# Shaping a minibinder's interface with an XRE family regulator

The target is an XRE family transcriptional regulator from Betaproteobacteria.

Target sequence: MMPSDSDPRWLSLLRAEAARTSIAATAALLGYSRTSISLALAGRYTARTDTLARVVVERLDTPVDCPYLGETLESDVCRSYCTGPAPSHNPLKMAHWRACQQCQNCCKTEK

Starting minibinder: SLSPDDDDYYVNLVYDQFADLTGINSDSDDDVDAVVAAMAALSEAELDAVLAAILARKGVDAATSAEVRRFMRRQWREWRRRLGYRRRG

Predicted structure:
Amino acid sequence: MMPSDSDPRWLSLLRAEAARTSIAATAALLGYSRTSISLALAGRYTARTDTLARVVVERLDTPVDCPYLGETLESDVCRSYCTGPAPSHNPLKMAHWRACQQCQNCCKTEK
Amino acid sequence: SLSPDDDDYYVNLVYDQFADLTGINSDSDDDVDAVVAAMAALSEAELDAVLAAILARKGVDAATSAEVRRFMRRQWREWRRRLGYRRRG
């Protein structure tokens, strides 16, 4: 099995943009060297990835239409719904949380 | 010691300039293994000279340059080890 489900959200975003366009176009968009982006995608980038991850999220993680709420959310608000603890004491919030666990708009588990 | 943002900036700068000097990072091709191999093939003196030249050309002060070069030399030794360059001793 060759899953990418364990990737942190920033890496999933980076990978999706590189696949959508190209590594060169993605690097230009982020203001990074193409070599740096290639190394990051391969898990071999030598600097701490905190800064790159922040840039990737800031520039590639756009506001999303939330299909459950029927409204547009900022990316950080959307992430808060999917990364928070399961709200098992509130059936309405639990239904939302479960929907987020299956939604491509929301970040999965962060590494 | 460099801040996390400065580490990222200078490492990225080095990769950009090194790829440009070697031609590995062309518009049509990109090969992580080729970049690592090209850097690993440099002697320690060649690596230091290339890094110093890149950083000096970009106006990086001497203290920052020394820190970046130390960091990159450490990675260079690790890459050589992974590529099978053997240390005698």

All structures and effects described here come from computer prediction, and none has been confirmed by experiment.

## The binder's fourth helix

The first candidate carries p.Arg82Glu, in helix 4 of the binder, where Arg82 makes no lasting contact with the target. The predicted verdict is a gain. Glu82 forms a salt bridge with target Arg44, while binder Tyr15 picks up packing against target Thr46 and binder Val36 against Arg44. Reversing the charge probably gives the target's arginine a partner in place of a like-charged neighbour. This becomes the working design.

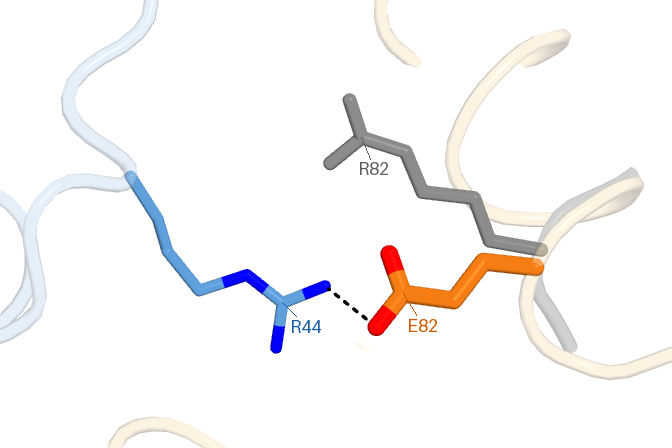
The p.Arg82Glu swap beside target Arg44, with the old side chain in gray, the new one in orange and target residues in blue. Dashes in these pictures mark polar contacts in a single prediction; a bond that most other predictions lack is treated as absent in the text.

## Helix 1 and the surrounding contacts

Next comes p.Asp8Glu/p.Phe71Leu/p.Gln75Lys. Asp8, in helix 1, hydrogen-bonds to and packs against target Tyr32 and Tyr45. In helix 4, Phe71 rests on target Thr46 and Ala47, and Gln75 on Thr46. With these swaps, the model suggests, the binder may well bind less avidly. Glu8 keeps a backbone hydrogen bond to Tyr45 but leaves Tyr32 for the target's Arg48 to Thr51 stretch. Leu71 only grazes its partners, Lys75 stays on Thr46, and binder Val36 loses target Arg44. The longer acid may overshoot the tyrosines, though any of the three swaps could contribute.

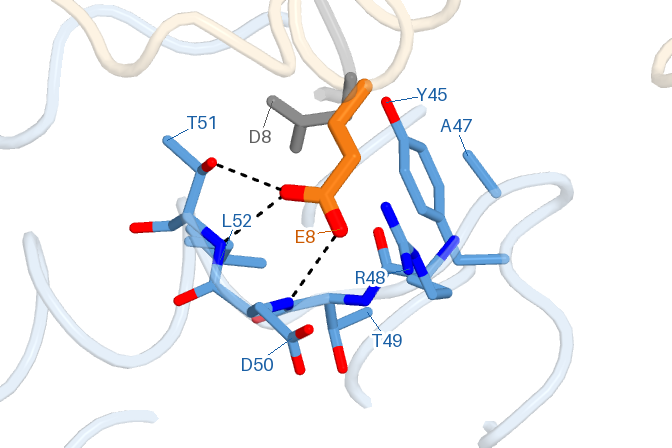
The p.Asp8Glu swap with target Tyr45 and the stretch from Ala47 to Leu52.

In p.Asp8Ile/p.Asp33Thr/p.Gln75Gly, the same Asp8 and Gln75 are replaced, along with helix 2's Asp33, which just brushes target Arg44. The change sharply decreases predicted affinity, and the model cannot place the binder with confidence. Isoleucine cannot reproduce the aspartate's side-chain hydrogen bonds, a plausible cause that is entangled here with two other swaps.

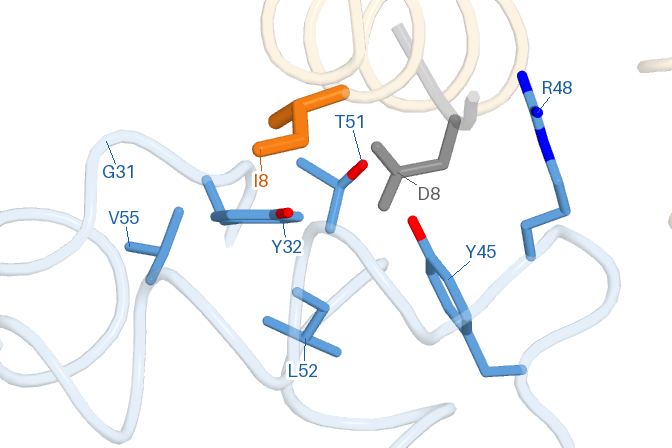
The p.Asp8Ile swap among target Tyr32, Tyr45, Arg48 and Thr51.

The swap p.Asn12Met lies one turn further along helix 1. Asn12 packs against target Tyr32 and hydrogen-bonds to Ser33, including its backbone, and to Ser36. The computed verdict is a large loss, with no reliable binding arrangement. An amide can both donate and accept hydrogen bonds, and methionine probably leaves these polar target groups without a partner.

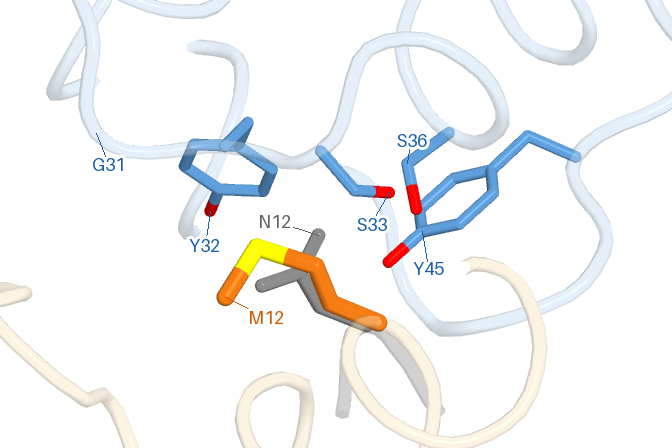
The p.Asn12Met swap near target Tyr32, Ser33 and Ser36.

The candidate p.Asp8Ser/p.Val35Thr/p.Phe71Tyr changes the aspartate that holds the two target tyrosines, the helix 2 valine that packs on target Thr35, and the phenylalanine over target Thr46 and Ala47. It is predicted to bind less avidly. Ser8 hydrogen-bonds to Tyr32 and touches target Thr51 but loses Tyr45. The binder's new Thr35 hardly meets the target's Thr35, while Tyr71 preserves the old ring's contacts. Binder Leu2 and Pro4 gain contacts with target Arg48, apparently too little to offset the thinner contacts at positions 8 and 35. The swaps' separate shares are unknown.

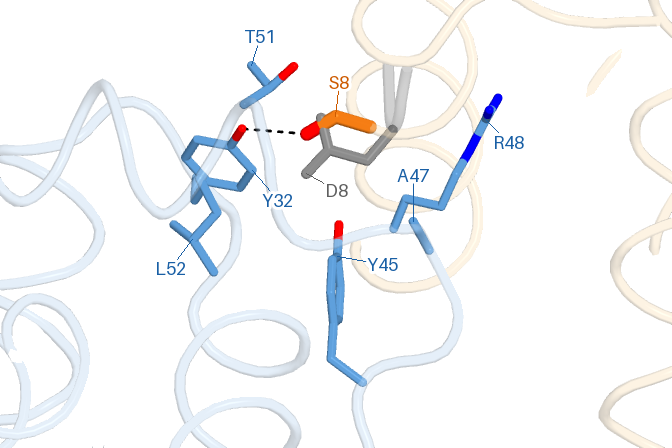
The p.Asp8Ser swap with target Tyr32, Tyr45 and Thr51.

With p.Asp8Val, the aspartate bonded to target Tyr32 and Tyr45 is changed by itself. Modelled affinity falls steeply, and no dependable complex emerges. Valine is close to aspartate in size but nonpolar and branched near the backbone, suggesting that filling the space is not enough at this site.

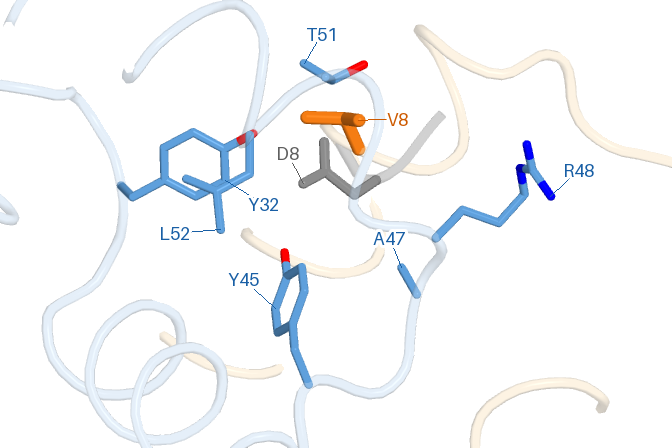
The p.Asp8Val variant laid onto the earlier design's pose, near target Tyr32, Tyr45 and Thr51.

The swap p.Asn12Ala trims away the amide that engages target Tyr32, Ser33 and Ser36. The predicted verdict is a heavy loss, and the binder's placement is uncertain. Alanine is small and favors helices, so crowding is an unlikely explanation. What it shares with methionine is the missing amide, which points to the hydrogen bonds.

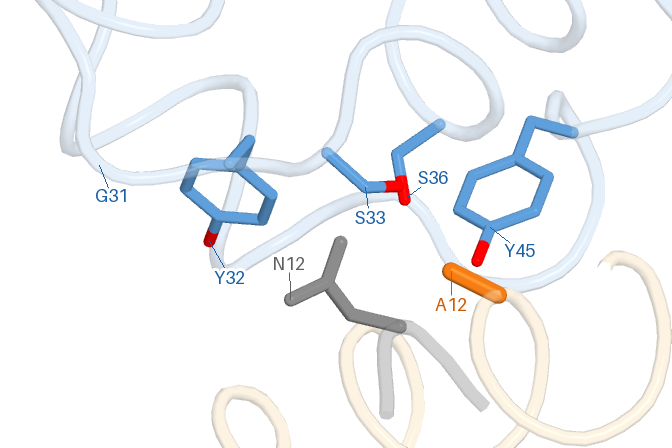
The p.Asn12Ala swap beside target Tyr32, Ser33 and Ser36.

Another turn along helix 1, p.Tyr15His replaces a ring that packs against target Thr35, Leu39, Tyr45 and Thr46 and hydrogen-bonds to Thr46. In the model, this binder binds far less avidly. His15 keeps the first three contacts but loses Thr46, bonding to target Ser36 instead. Binder Leu2 and Pro4 add contacts with target Arg48, and Pro4 with Thr51. The smaller, more polar ring probably cannot both cover this patch and reach Thr46.

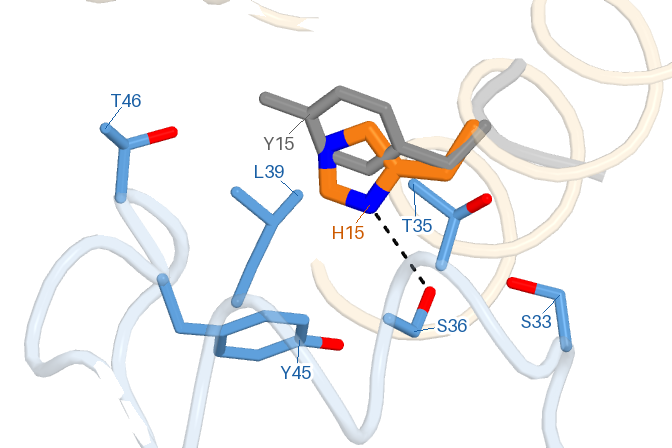
The p.Tyr15His swap among target Thr35, Ser36, Leu39, Tyr45 and Thr46.

In p.Leu2Arg/p.Asn12Met/p.Val32Leu, the swap of the serine-binding Asn12 has two companions. Leu2, in the binder's opening loop, grazes target Gly31, and Val32, in helix 2, packs against target Ser38, Leu39 and Ala42. The combination greatly decreases expected affinity and yields no trustworthy pose. Met12 alone did likewise, so little can be learned about the other two swaps.

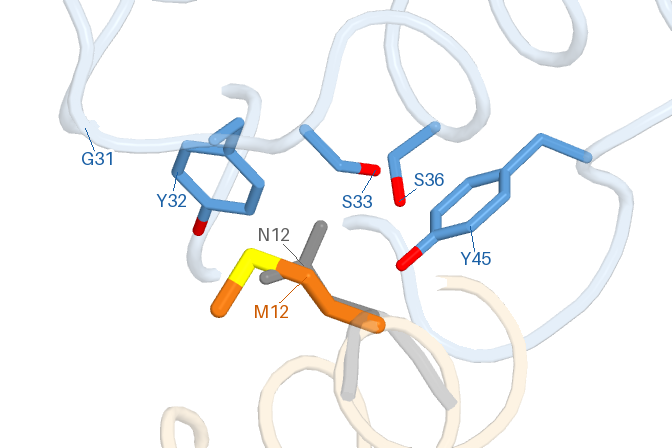
The p.Asn12Met swap with target Gly31, Tyr32, Ser33 and Ser36.

The swap p.Asp8His offers target Tyr32 and Tyr45 a polar ring in place of their aspartate partner. The computed verdict is a severe loss, without a settled binding mode. Histidine can form hydrogen bonds, but it is bulkier and lacks the negative charge. Taken with the other swaps here, this suggests that the site wants aspartate's particular reach and chemistry.

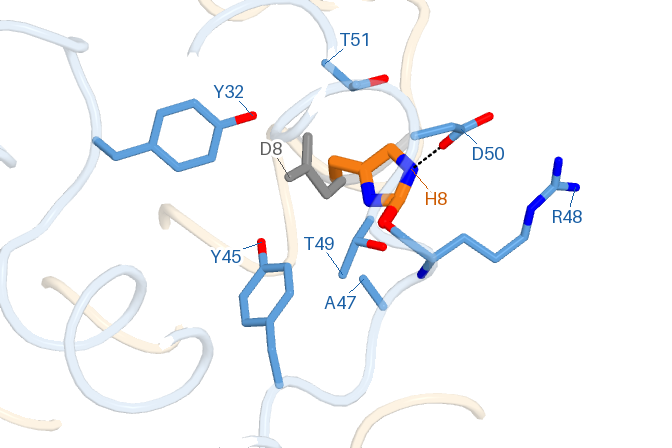
The p.Asp8His swap near target Tyr32, Tyr45, Arg48 and Thr51.

## Helix 2 and the edges of the interface

In helix 2, p.Val36Ile enlarges a side chain that packs against target Arg44. The prediction is that the binder may well bind much as before. Ile36 keeps Arg44 and also reaches target Leu39. There seems to be room for an extra methyl group, but the added contact brings no clear benefit, and the working design keeps valine.

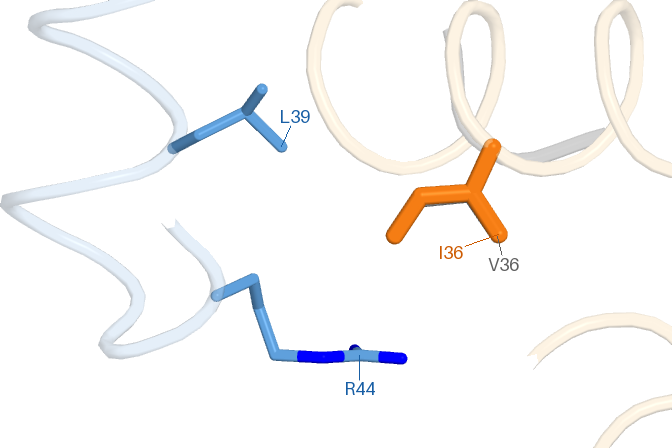
The p.Val36Ile swap next to target Leu39 and Arg44.

The candidate p.Asp7Tyr/p.Ser26Gly/p.Phe71Leu spans three regions. Asp7, in helix 1, hydrogen-bonds to target Thr51 but lies close to the like-charged target Asp50. Ser26, in the loop after that helix, has no stable contact, and Phe71 packs against target Thr46 and Ala47. Together, the swaps increase predicted affinity. Tyr7 only skims Ala47, Gly26 makes a backbone hydrogen bond to target Ser38, and Leu71 retains Thr46. Relief of charge repulsion and a more flexible loop are both plausible reasons, but no swap is tested alone. All three enter the working design.

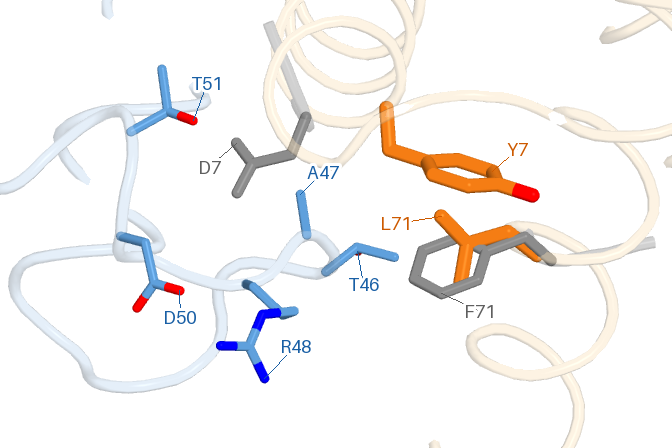
The p.Asp7Tyr and p.Phe71Leu swaps with target Thr46, Ala47, Arg48, Asp50 and Thr51.

## Across helices 1, 2 and 4

On this updated background, p.Asn12Met replaces an asparagine that still packs on target Tyr32 and bonds to Ser36 and the backbone of Ser33. The predicted verdict is a large loss. This time the model does place the methionine, which lies against Tyr32 and Ser33 but makes neither hydrogen bond. Packing appears to be a poor substitute for those bonds.

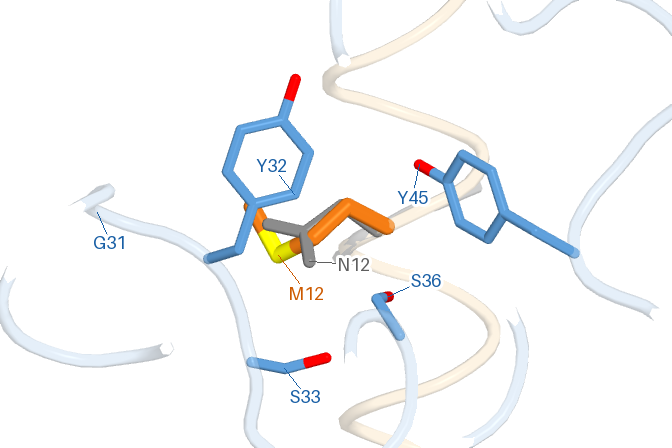
The p.Asn12Met swap alongside target Tyr32, Ser33 and Ser36.

In helix 4, p.Leu71Met exchanges the leucine resting on target Thr46 for a more flexible nonpolar residue. The binder is expected to bind about as avidly as before. Met71 holds no consistent contact, which suggests that this position's touch on Thr46 contributes little. Leucine stays.

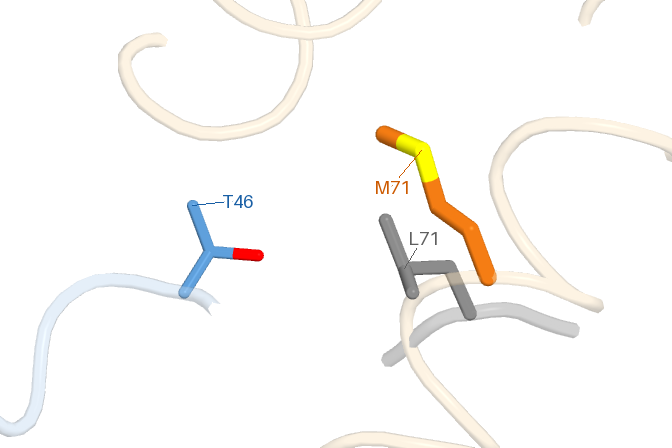
The p.Leu71Met swap near target Thr46.

With p.Tyr15Arg, a long, charged chain replaces the ring that covers target Thr35, Leu39, Tyr45 and Thr46 and bonds to Thr46. Predicted affinity drops drastically, and the model finds no convincing complex. Arginine has length and hydrogen-bond donors, but like histidine it probably cannot match tyrosine's broad, largely nonpolar face.

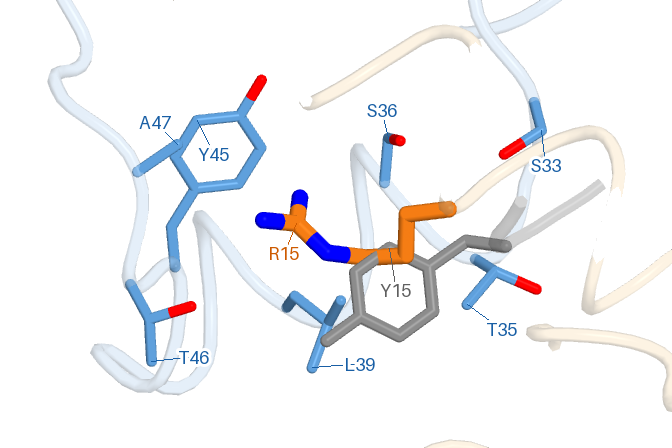
The p.Tyr15Arg swap among target Thr35, Leu39, Tyr45 and Thr46.

The swap p.Val36Glu puts an acid where helix 2's valine packs against target Arg44. The computed verdict is a major loss, with the binder's position left in doubt. A salt bridge might seem available, but Arg44 already pairs with binder Glu82. Since valine and isoleucine both serve here, the position probably needs nonpolar packing and tolerates charge poorly.

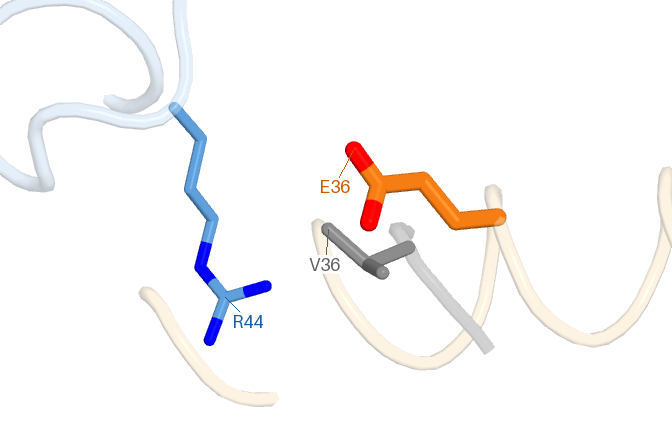
The p.Val36Glu swap beside target Arg44.

The candidate p.Asn12Met/p.Asp20Tyr/p.Leu71Met alters the asparagine bonded to target Ser33 and Ser36, a helix 1 aspartate with no regular target contact, and the leucine on target Thr46. It is predicted to bind far less avidly. Met12 touches only target Tyr32, Tyr20 finds no steady partner, and Met71 grazes target Arg48. Binder Trp79 gains packing on target Arg44, while binder Tyr15 loses target Thr35. Because Met12 alone is similarly costly and Met71 alone is about neutral, the missing amide is the likeliest cause.

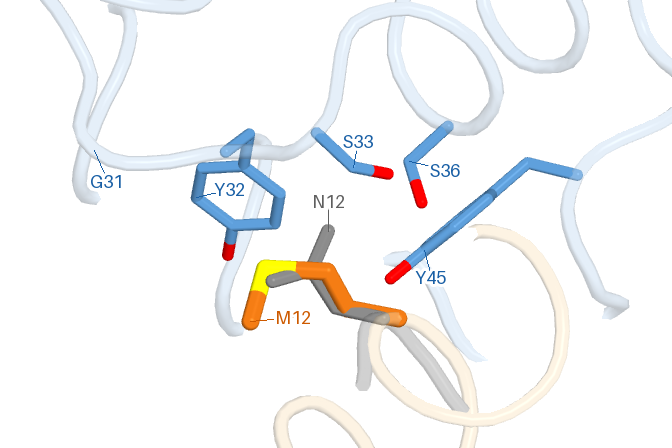
The p.Asn12Met swap shown with target Tyr32, Ser33, Ser36 and Tyr45.

## What the target wants from a binder

The best design overall is p.Asp7Tyr/p.Ser26Gly/p.Phe71Leu/p.Arg82Glu. Its interface is modelled with confidence, and it is predicted to bind far better than the starting design.

Final sequence: SLSPDDYDYYVNLVYDQFADLTGINGDSDDDVDAVVAAMAALSEAELDAVLAAILARKGVDAATSAEVRRLMRRQWREWRRELGYRRRG

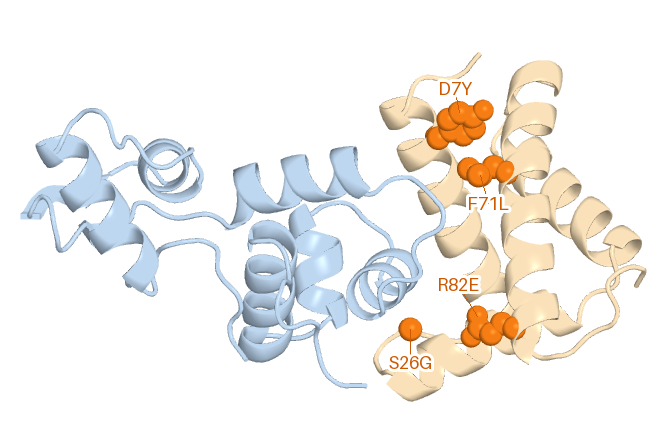
The whole final complex, with the target in pale blue, the binder in pale orange and the side chains that differ from the start as orange spheres.

The predictions favor keeping three residues on one face of the binder's helix 1. Position 8 wants aspartate, a short acid that bonds to target Tyr32 and Tyr45. Position 12 wants asparagine, whose amide pairs with target Ser36 and the Ser33 backbone. Position 15 wants tyrosine, which covers target Thr35, Leu39 and Tyr45 while bonding to Thr46.

Around that core, they favor an acid at binder position 82 to meet target Arg44, and valine or isoleucine at position 36 to pack against it. Binder Asp33 also pairs with Arg44 in the final model, and binder Val32 and Val35 add packing, though none of these three is changed alone. Position 71 accepts leucine or methionine. An uncharged residue at 7 and glycine at 26 are supported only as a set with Leu71.

The predictions argue against nonpolar residues at binder positions 8 and 12, histidine at 8, histidine or arginine at 15, and glutamate at 36. They favor preserving the central hydrogen bonds and adjusting the charges around them.